The target is the sulfur carrier subunit of molybdopterin synthase, a small protein involved in making the molybdenum cofactor. The site is a largely hydrophobic patch of strands and loops, together with the C-terminal tail. Every structure here is a prediction, as is every statement about binding, and nothing was measured.

Target sequence: MMKVLFFASYREQLNCNELMLSADEQPATLSELRKQLSEKGDDWREVMEDGRTLVAVNQAMTRRDAELKDGDEVAFFPPVTGG

Starting antibody Fv: VH: EVKLLESGPGLVAPSESLSITCTISGFSITEYDISWIRQPPGKGLEWLGVIWSDGDTDFNSLFKSRLSITRDNSKSQVFLEMDSLQTDDTAMYYCAKLDKETGILYWGQGTSVTVSS VL: EIVMTQSPKFMSTSIGDRVNITCKATQNVDFVVTWYQQKPGQSPQALIFLIMLYNTGVPARFTGSGSGTDFTLTINNVKSEDLADYFCLQNLQLPWTFGSGTKLEIK

Computed backbone of the complex, before any changes:
Amino acid sequence: MMKVLFFASYREQLNCNELMLSADEQPATLSELRKQLSEKGDDWREVMEDGRTLVAVNQAMTRRDAELKDGDEVAFFPPVTGG
Amino acid sequence: EVKLLESGPGLVAPSESLSITCTISGFSITEYDISWIRQPPGKGLEWLGVIWSDGDTDFNSLFKSRLSITRDNSKSQVFLEMDSLQTDDTAMYYCAKLDKETGILYWGQGTSVTVSS
Amino acid sequence: EIVMTQSPKFMSTSIGDRVNITCKATQNVDFVVTWYQQKPGQSPQALIFLIMLYNTGVPARFTGSGSGTDFTLTINNVKSEDLADYFCLQNLQLPWTFGSGTKLEIK
């Protein structure tokens, strides 16, 4: 299983705290995950296509595309508002 | 490798002014935001203010009337000046670099300032 | 100003124990919360940022959780080197404000 988590305002916007993806549903890369999730609806596309969205894989912040494997945990955060 | 090093006077008499220098190496100070924080002995941390990468400043309103933050880009130095010191201004003073993407502060080693008559 | 209320102020614990330290904000600080460790005689070092992400080199026994106004730092399997002061920071909104701190002592 792959776990996908959403934080802060994304939880309300997507009405979703987490998703569990079985092996048949798991994308091979973070880019493919964002595409897959963007197809779930307009709110999902807004989050996944926002270039400012912060992403972490296994609690480590990720700035580039990454390979994903079974057991990975992916988290999405809204952009940090600057000072 | 980025380093921040504070240097200050150590001992200051009441009603005098404080000047602390933060010397930065390993990056251009116009690329980063630099914040000042202090820690009185046995007490919590107090945010004093920030100089943003563009040179603008913001201050904690509790200290704003007494504080000035400036920089010298050619020397890679940021300066904290505080007027009218009292004994309760005794603290460890830190400069810290803000990572805008993560919100993490990277702290210098600090410099101790004692205000005593 | 956003007040960060941190508890406990002091904790005495044993090696191998699990410790929870909390910060509560008077207003929603979203997710812009960092936990710092300050060992005796040292400057603060970030452990956990954005509520739950580890900073580089931080042991997995440190974890963060929470949202909005309530935040927790958990130390699993406490070790002797964890003797330190711990505090949270919100820097979403000026003035930036720190939790009052927790002194962790090892029995």
């Amino acid at each position: 299983m792959m776990k996908v988590l959403f934080f802060a305002s994304y939880r309300e916007q997507l009405n979703c705290n987490e998703l569990m993806l079985s092996a048949d549903e798991q994308p091979a890369t973070l880019s493919e995950l964002r595409k897959q999730l963007s197809e779930k609806g307009d709110d999902w596309r807004e989050v996944m296509e926002d270039g400012r969205t912060l992403v972490a894989v296994n609690q480590a912040m990720t700035r580039r595309d990454a390979e994903l494997k079974d057991g990975d945990e992916v988290a999405f955060f809204p952009p940090v508002t600057g000072g | 490798e980025v380093k921040l090093l504070e240097s200050g006077p150590g001992l200051v008499a009441p009603s005098e002014s404080l000047s602390i220098t933060c010397t930065i190496s390993g990056f251009s100070i116009t690329e980063y935001d630099i914040s000042w924080i202090r820690q009185p002995p046995g007490k919590g941390l107090e945010w004093l203010g920030v100089i943003w990468s563009d040179g603008d400043t913001d201050f904690n309103s509790l200290f704003k009337s007494r504080l000035s933050i400036t920089r010298d880009n050619s020397k890679s130095q940021v300066f904290l000046e505080m007027d009218s010191l009292q004994t309760d201004d005794t603290a460890m003073y830190y400069c810290a670099k803000l990572d805008k993407e993560t919100g993490i502060l990277y702290w210098g080693q600090g410099t101790s300032v004692t205000v005593s008559s | 100003e956003i007040v960060m209320t941190q508890s406990p102020k002091f904790m005495s614990t044993s090696i191998g124990d699990r410790v929870n330290i909390t910060c509560k904000a008077t207003q929603n600080v979203d997710f812009v919360v960092t936990w710092y460790q300050q060992k005796p005689g040292q400057s603060p070092q970030a452990l956990i940022f954005l509520i739950m992400l580890y900073n580089t080199g931080v042991p997995a026994r440190f974890t963060g959780s929470g949202s909005g106004t309530d935040f927790t730092l958990t130390i699993n399997n406490v070790k002797s080197e964890d003797l330190a002061d711990y505090f949270c920071l919100q820097n979403l909104q000026l003035p930036w404000t720190f939790g009052s701190g927790t002194k962790l002592e090892i029995k």

Numbering is sequential along each chain, and antibody residues are marked VH or VL. Initially, VL CDR-L1 and CDR-L2 make most of the contacts, around target Phe7, Gln59, Phe77 and Val80. This Fv is the first working design.

## Trial 1

VL F31Y adds a hydroxyl to a CDR-L1 ring that rests on target Ala8, Phe77, Pro78 and Val80. The change is predicted to be harmless, without clear benefit, and is not kept. The tyrosine hydrogen-bonds to the target Pro78 backbone but leaves Val80, so gain and loss may cancel.

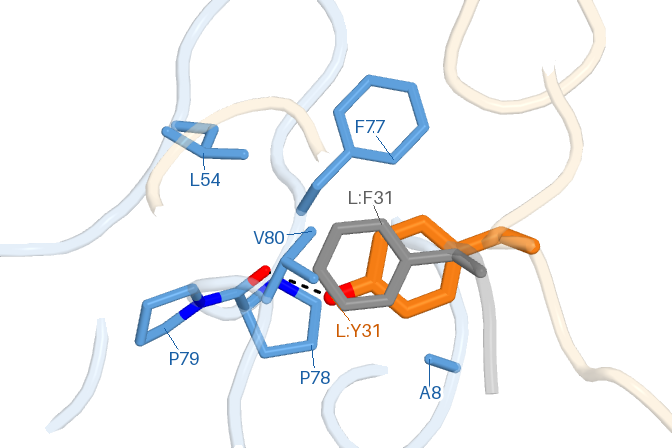
VL F31Y near target Ala8, Phe77, Pro78 and Val80, with the old side chain gray, the new one orange and target residues blue. These views use one predicted model apiece and draw its polar contacts as dashes; the text goes by what most predictions agree on, which may be fewer bonds.

## Trial 2

VL F49W, Y54S and L92V replace residues that respectively contact target Met61, pair with the Gln59 backbone and graze Thr81. Together they are predicted to diminish binding and are dropped. No reliable complex emerges; a crowded tryptophan or the loss of the tyrosine ring could be responsible.

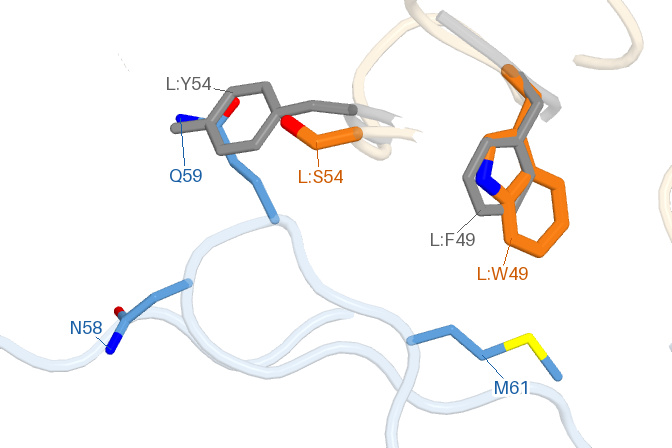
VL Y54S and F49W beside target Asn58, Gln59 and Met61.

## Trial 3

This trial combines VL D30L, L53N and Y54F. The original residues respectively brush target Ala8, lie against Ala56, Gln59 and Phe77, and bond to the Gln59 backbone. The set is predicted to be harmful and is discarded. Its placement is uncertain, though a polar asparagine plausibly suits the hydrophobic patch poorly.

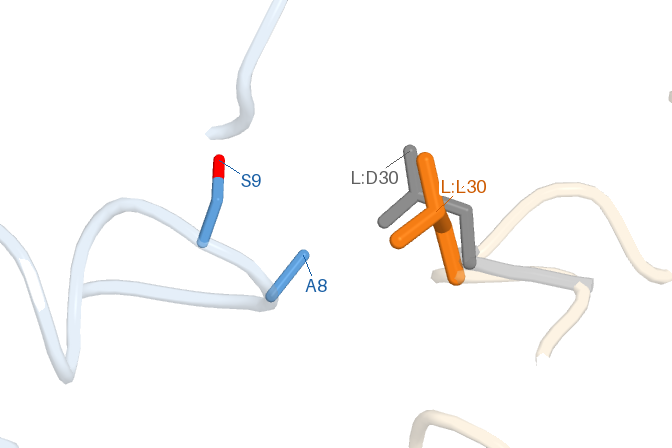
VL D30L, overlaid on the earlier pose, near target Ala8 and Ser9.

## Trial 4

VL F49D alters a framework phenylalanine lying against target Met61. It is predicted to diminish binding, so the phenylalanine stays. The complex cannot be modelled with confidence, but a short, charged carboxylate is probably a poor substitute for a ring beside methionine.

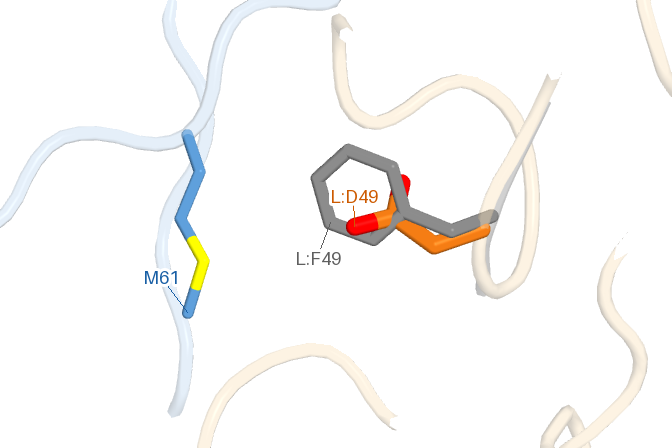
VL F49D, overlaid on the earlier pose, beside target Met61.

## Trial 5

The changes are VH W52D, VH E101D and VL D30M. VH Trp52 touches target Gly83, VH Glu101 contacts Met61 and forms a salt bridge with Arg63, and VL Asp30 skims Ala8. Predicted to be harmful, the combination is rejected. Docking is unresolved, so a lost ring contact and a shortened acid remain only candidate causes.

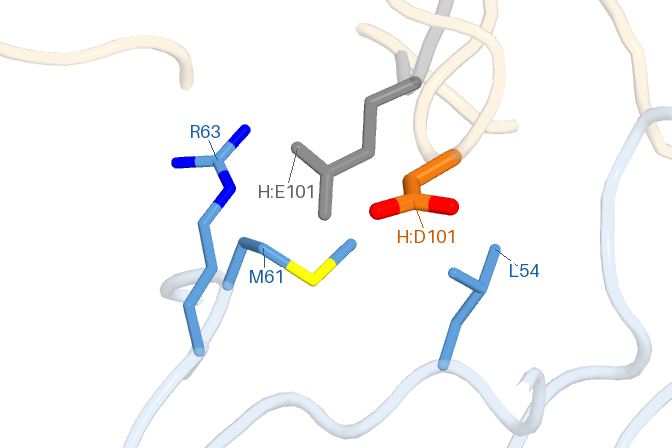
VH E101D near target Leu54, Met61 and Arg63.

## Trial 6

VH E101Y replaces the partner of target Arg63, while VL L53M and Y54W alter CDR-L2 residues that contact target Ala56, Gln59 and Phe77. This variant is predicted to diminish binding and is set aside. No dependable pose results. Tyrosine cannot form the salt bridge, although either VL change might also contribute.

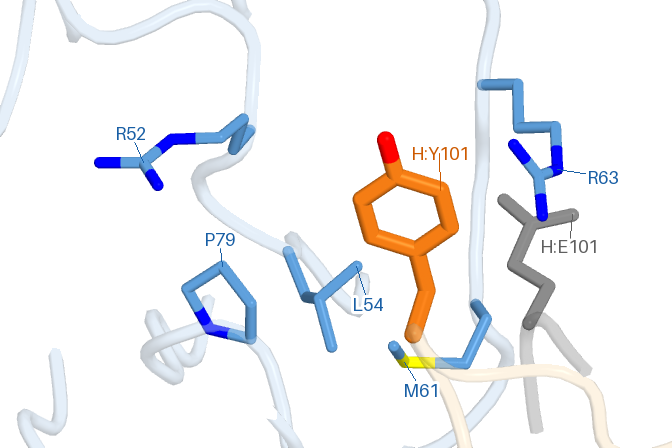
VH E101Y among target Arg52, Leu54, Met61 and Arg63.

## Trial 7

VL D30N alters the residue grazing target Ala8, and VL V32A and L50P alter two that touch target Val80. The three are predicted to be harmful and are not retained. Although the binding mode is uncertain, alanine offers less hydrophobic surface and proline may distort CDR-L2.

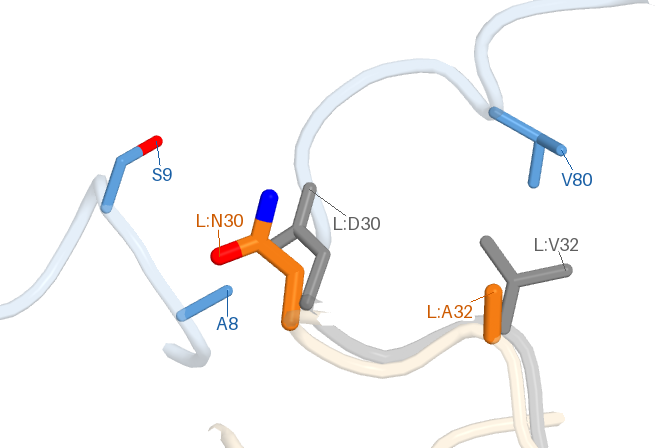
VL D30N and V32A, overlaid on the earlier pose, near target Ala8, Ser9 and Val80.

## Trial 8

VL D30V is tested alone, at a position with only a glancing contact to target Ala8. Valine is predicted to diminish binding, and the aspartate remains. The variant has no trustworthy pose, which so marginal a contact does not explain. The aspartate may help shape CDR-L1.

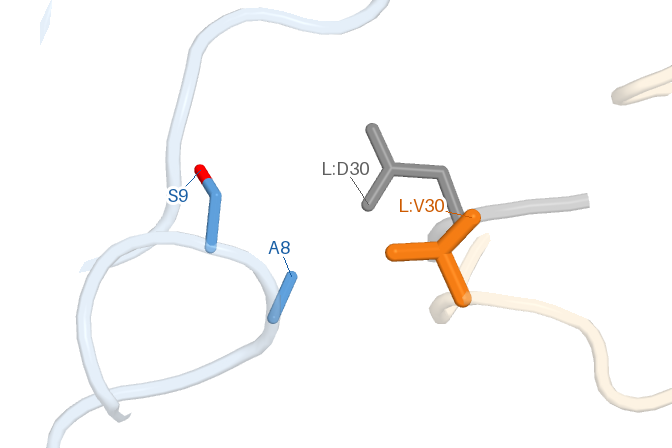
VL D30V beside target Ala8 and Ser9.

## Trial 9

VL F31L, F49I and L50W change the residues covering, respectively, the patch around target Phe77, Met61 and Val80. Their joint effect is predicted to be harmful, and none is kept. The complex is poorly defined. All three positions remain hydrophobic, suggesting that shape matters too.

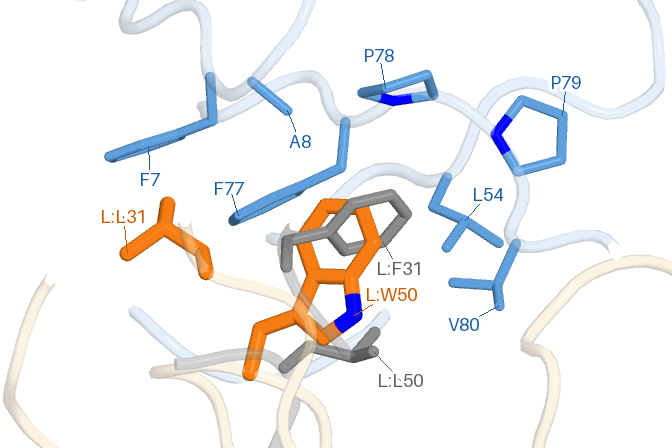
VL F31L and L50W near target Ala8, Phe77, Pro78 and Val80.

## Trial 10

VH E101Y is paired with VL F31W and M52V. The glutamate bridges to target Arg63, the phenylalanine sits by Pro78, and the methionine touches Phe7, Gln59 and Phe77. The variant is predicted to diminish binding and is discarded. With no firm pose, the missing charge cannot be separated from the altered packing.

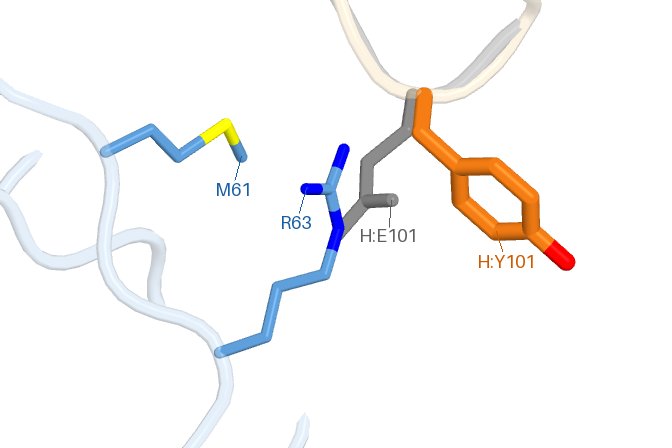
VH E101Y, overlaid on the earlier pose, near target Met61 and Arg63.

## Trial 11

VL M52F, L53V and Y54R rewrite the CDR-L2 stretch lying along target Phe7, Ala56, Gln59 and Phe77. The set is predicted to be neutral, leaving the working design unchanged. The phenylalanine adds target Ala75, the valine reaches Ala60 and Met61, and the arginine bonds to the Asn58 backbone. However, VH Glu101 loses target Met61 and Arg63, perhaps offsetting these gains.

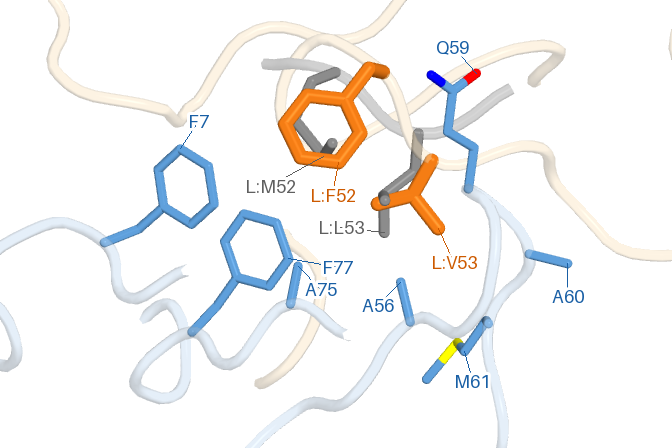
VL M52F and L53V against target Phe7, Gln59, Met61, Ala75 and Phe77.

## Trial 12

VL F31H puts a smaller, polar ring in place of the one touching target Ala8, Phe77, Pro78 and Val80. It is predicted to boost binding and enters the working design. Histidine keeps the first three contacts and hydrogen-bonds to the target Pro78 backbone. Tyrosine did the same without benefit, so contacts alone do not explain the difference; the compact ring may fit better.

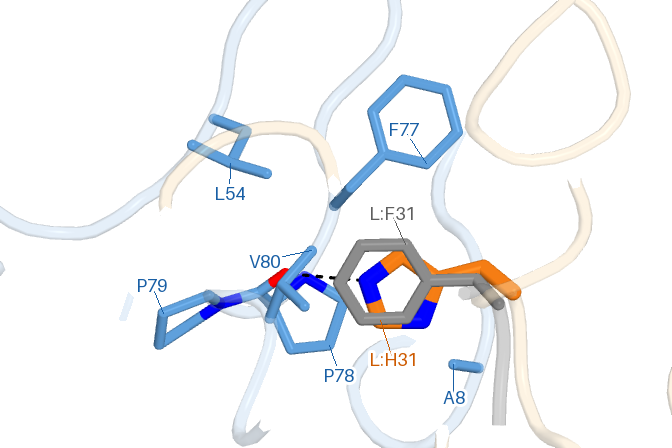
VL F31H near target Ala8, Phe77, Pro78 and Val80.

## Trial 13

VL L53V, now alone, shortens the side chain contacting target Ala56, Gln59 and Phe77. The change is predicted to be helpful and is carried forward. Valine trades target Gln59 for Ala60 and Met61, while VL Leu50 gains target Leu54 and VL Tyr54 gains Ala60. The loop may settle more snugly, outweighing lost contacts from VH Glu101 and Thr102 to target Met61 and a lost hydrogen bond from VL Tyr54 to Gln59.

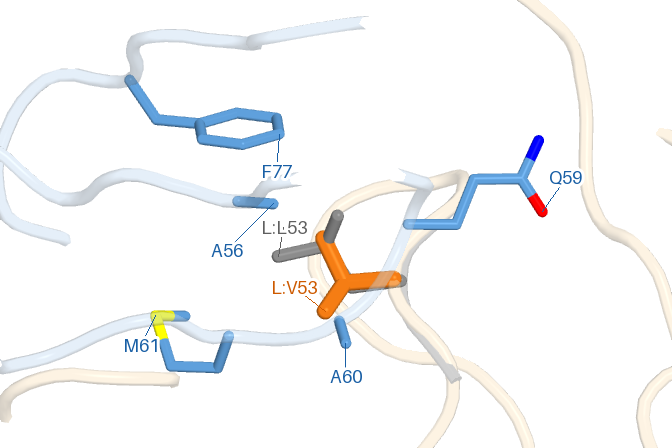
VL L53V among target Ala56, Gln59, Ala60, Met61 and Phe77.

## Trial 14

Here the changes are VL M52L, Y54R and L92K. The methionine touches target Phe7, Gln59, Ala75 and Phe77, the tyrosine contacts Gln59 and Ala60, and the leucine has no stable partner. Together they are predicted to boost binding, and all are adopted. The new leucine loses only target Ala75, and the lysine makes no lasting contact. The arginine preserves the backbone pairing and adds hydrogen bonds to target Gln59 and the Asn58 backbone. These may help, but their contribution is not isolated.

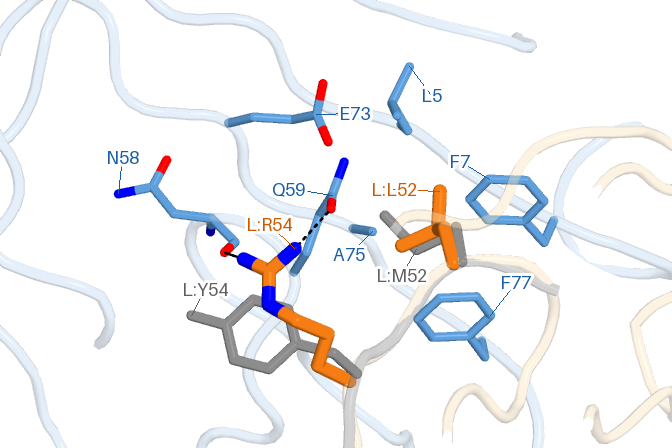
VL M52L and Y54R near target Phe7, Asn58, Gln59 and Phe77.

## Trial 15

VH E101D shortens a residue that now touches target Leu54, bridges to Arg63 and shares a backbone hydrogen bond with Val80. Aspartate is predicted to be harmful, so glutamate is retained. Only the backbone bond survives, suggesting that the charge needs glutamate's extra methylene to reach target Arg63.

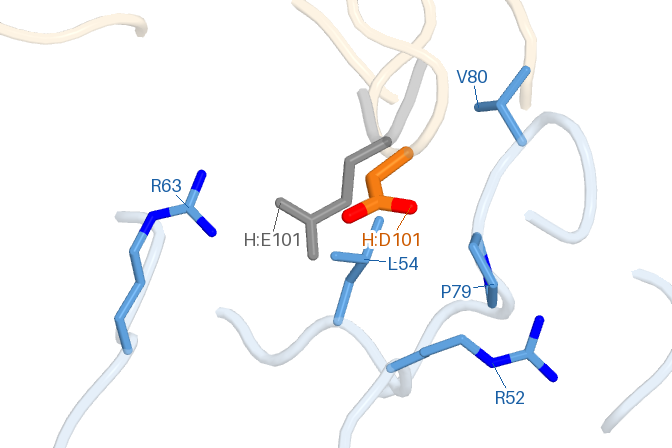
VH E101D near target Leu54, Arg63 and Val80.

## Trial 16

VH Y32N, VH I104P and VL V33L all affect residues without persistent target contacts. The combination is predicted to be helpful and joins the working design. The replacements also stay off the target, but VL Ser67 gains a hydrogen bond to target Arg11. Meanwhile, VH Glu101 loses its bond to target Val80, VL Val53 leaves Ala56, and VL Arg54 releases Asn58. These shifts do not clearly explain the result, which may reflect altered loop support.

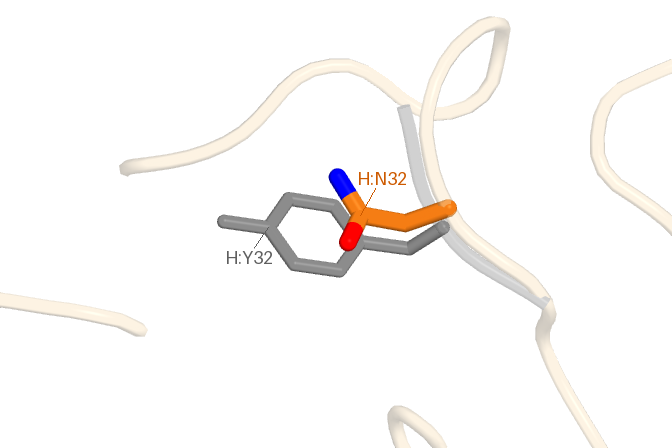
VH Y32N, with the earlier antibody overlaid on the new pose and no target residue near enough to draw.

## Trial 17

VL H31E, I51T and L52I replace the histidine bonded to target Pro78 and two residues touching Phe7, the leucine also contacting Gln59 and Phe77. The set is predicted to diminish binding and is not adopted. The glutamate gains target Phe7, a salt bridge with Arg11 and a bond to the Ala8 backbone, but gives up Pro78. The threonine loses contact altogether, and the new isoleucine loses target Gln59. The added polar interactions apparently do not repay these losses.

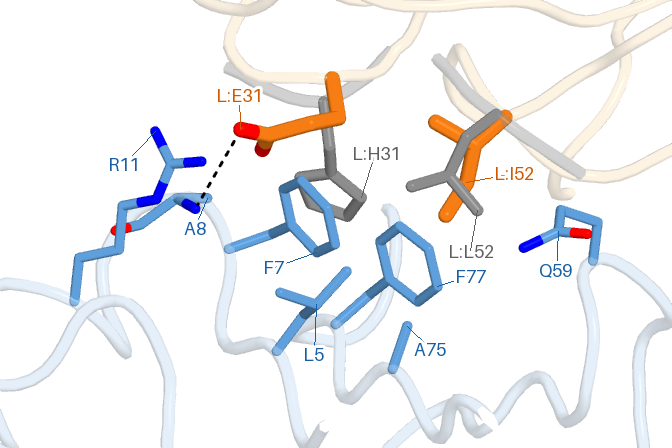
VL H31E and L52I near target Phe7, Ala8, Arg11, Gln59 and Phe77.

## Final design and target preferences

The best design is that of trial 16, carrying VH Y32N and I104P and VL F31H, V33L, M52L, L53V, Y54R and L92K. It is predicted to bind far better than the starting Fv, with a confidently modelled interface.

Final sequence: VH: EVKLLESGPGLVAPSESLSITCTISGFSITENDISWIRQPPGKGLEWLGVIWSDGDTDFNSLFKSRLSITRDNSKSQVFLEMDSLQTDDTAMYYCAKLDKETGPLYWGQGTSVTVSS VL: EIVMTQSPKFMSTSIGDRVNITCKATQNVDHVLTWYQQKPGQSPQALIFLILVRNTGVPARFTGSGSGTDFTLTINNVKSEDLADYFCLQNKQLPWTFGSGTKLEIK

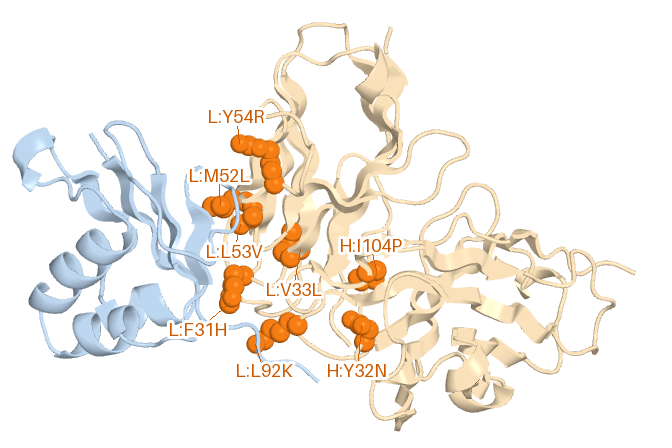
The final complex, with the target pale blue, the antibody pale orange and side chains that differ from the start as orange spheres.

The predictions favor hydrophobic cover for target Phe7, Met61 and Phe77, supplied by VL Phe49, Leu50, Ile51, Leu52 and Val53, with valine preferred over leucine at VL 53. VL Val32 and VH Lys100 cover target Val80. At VL 31, they favor a compact ring that both packs and hydrogen-bonds to the target Pro78 backbone. Around this core, VH Glu101 has the length and charge to reach target Arg63, VL Arg54 pairs with target Gln59, and VL Ser67 bonds to target Arg11.

The predictions argue individually against aspartate at VL 49 or VH 101, and against valine in place of VL Asp30. Less directly, they discourage giving up packing on the hydrophobic patch for a new salt bridge at its edge.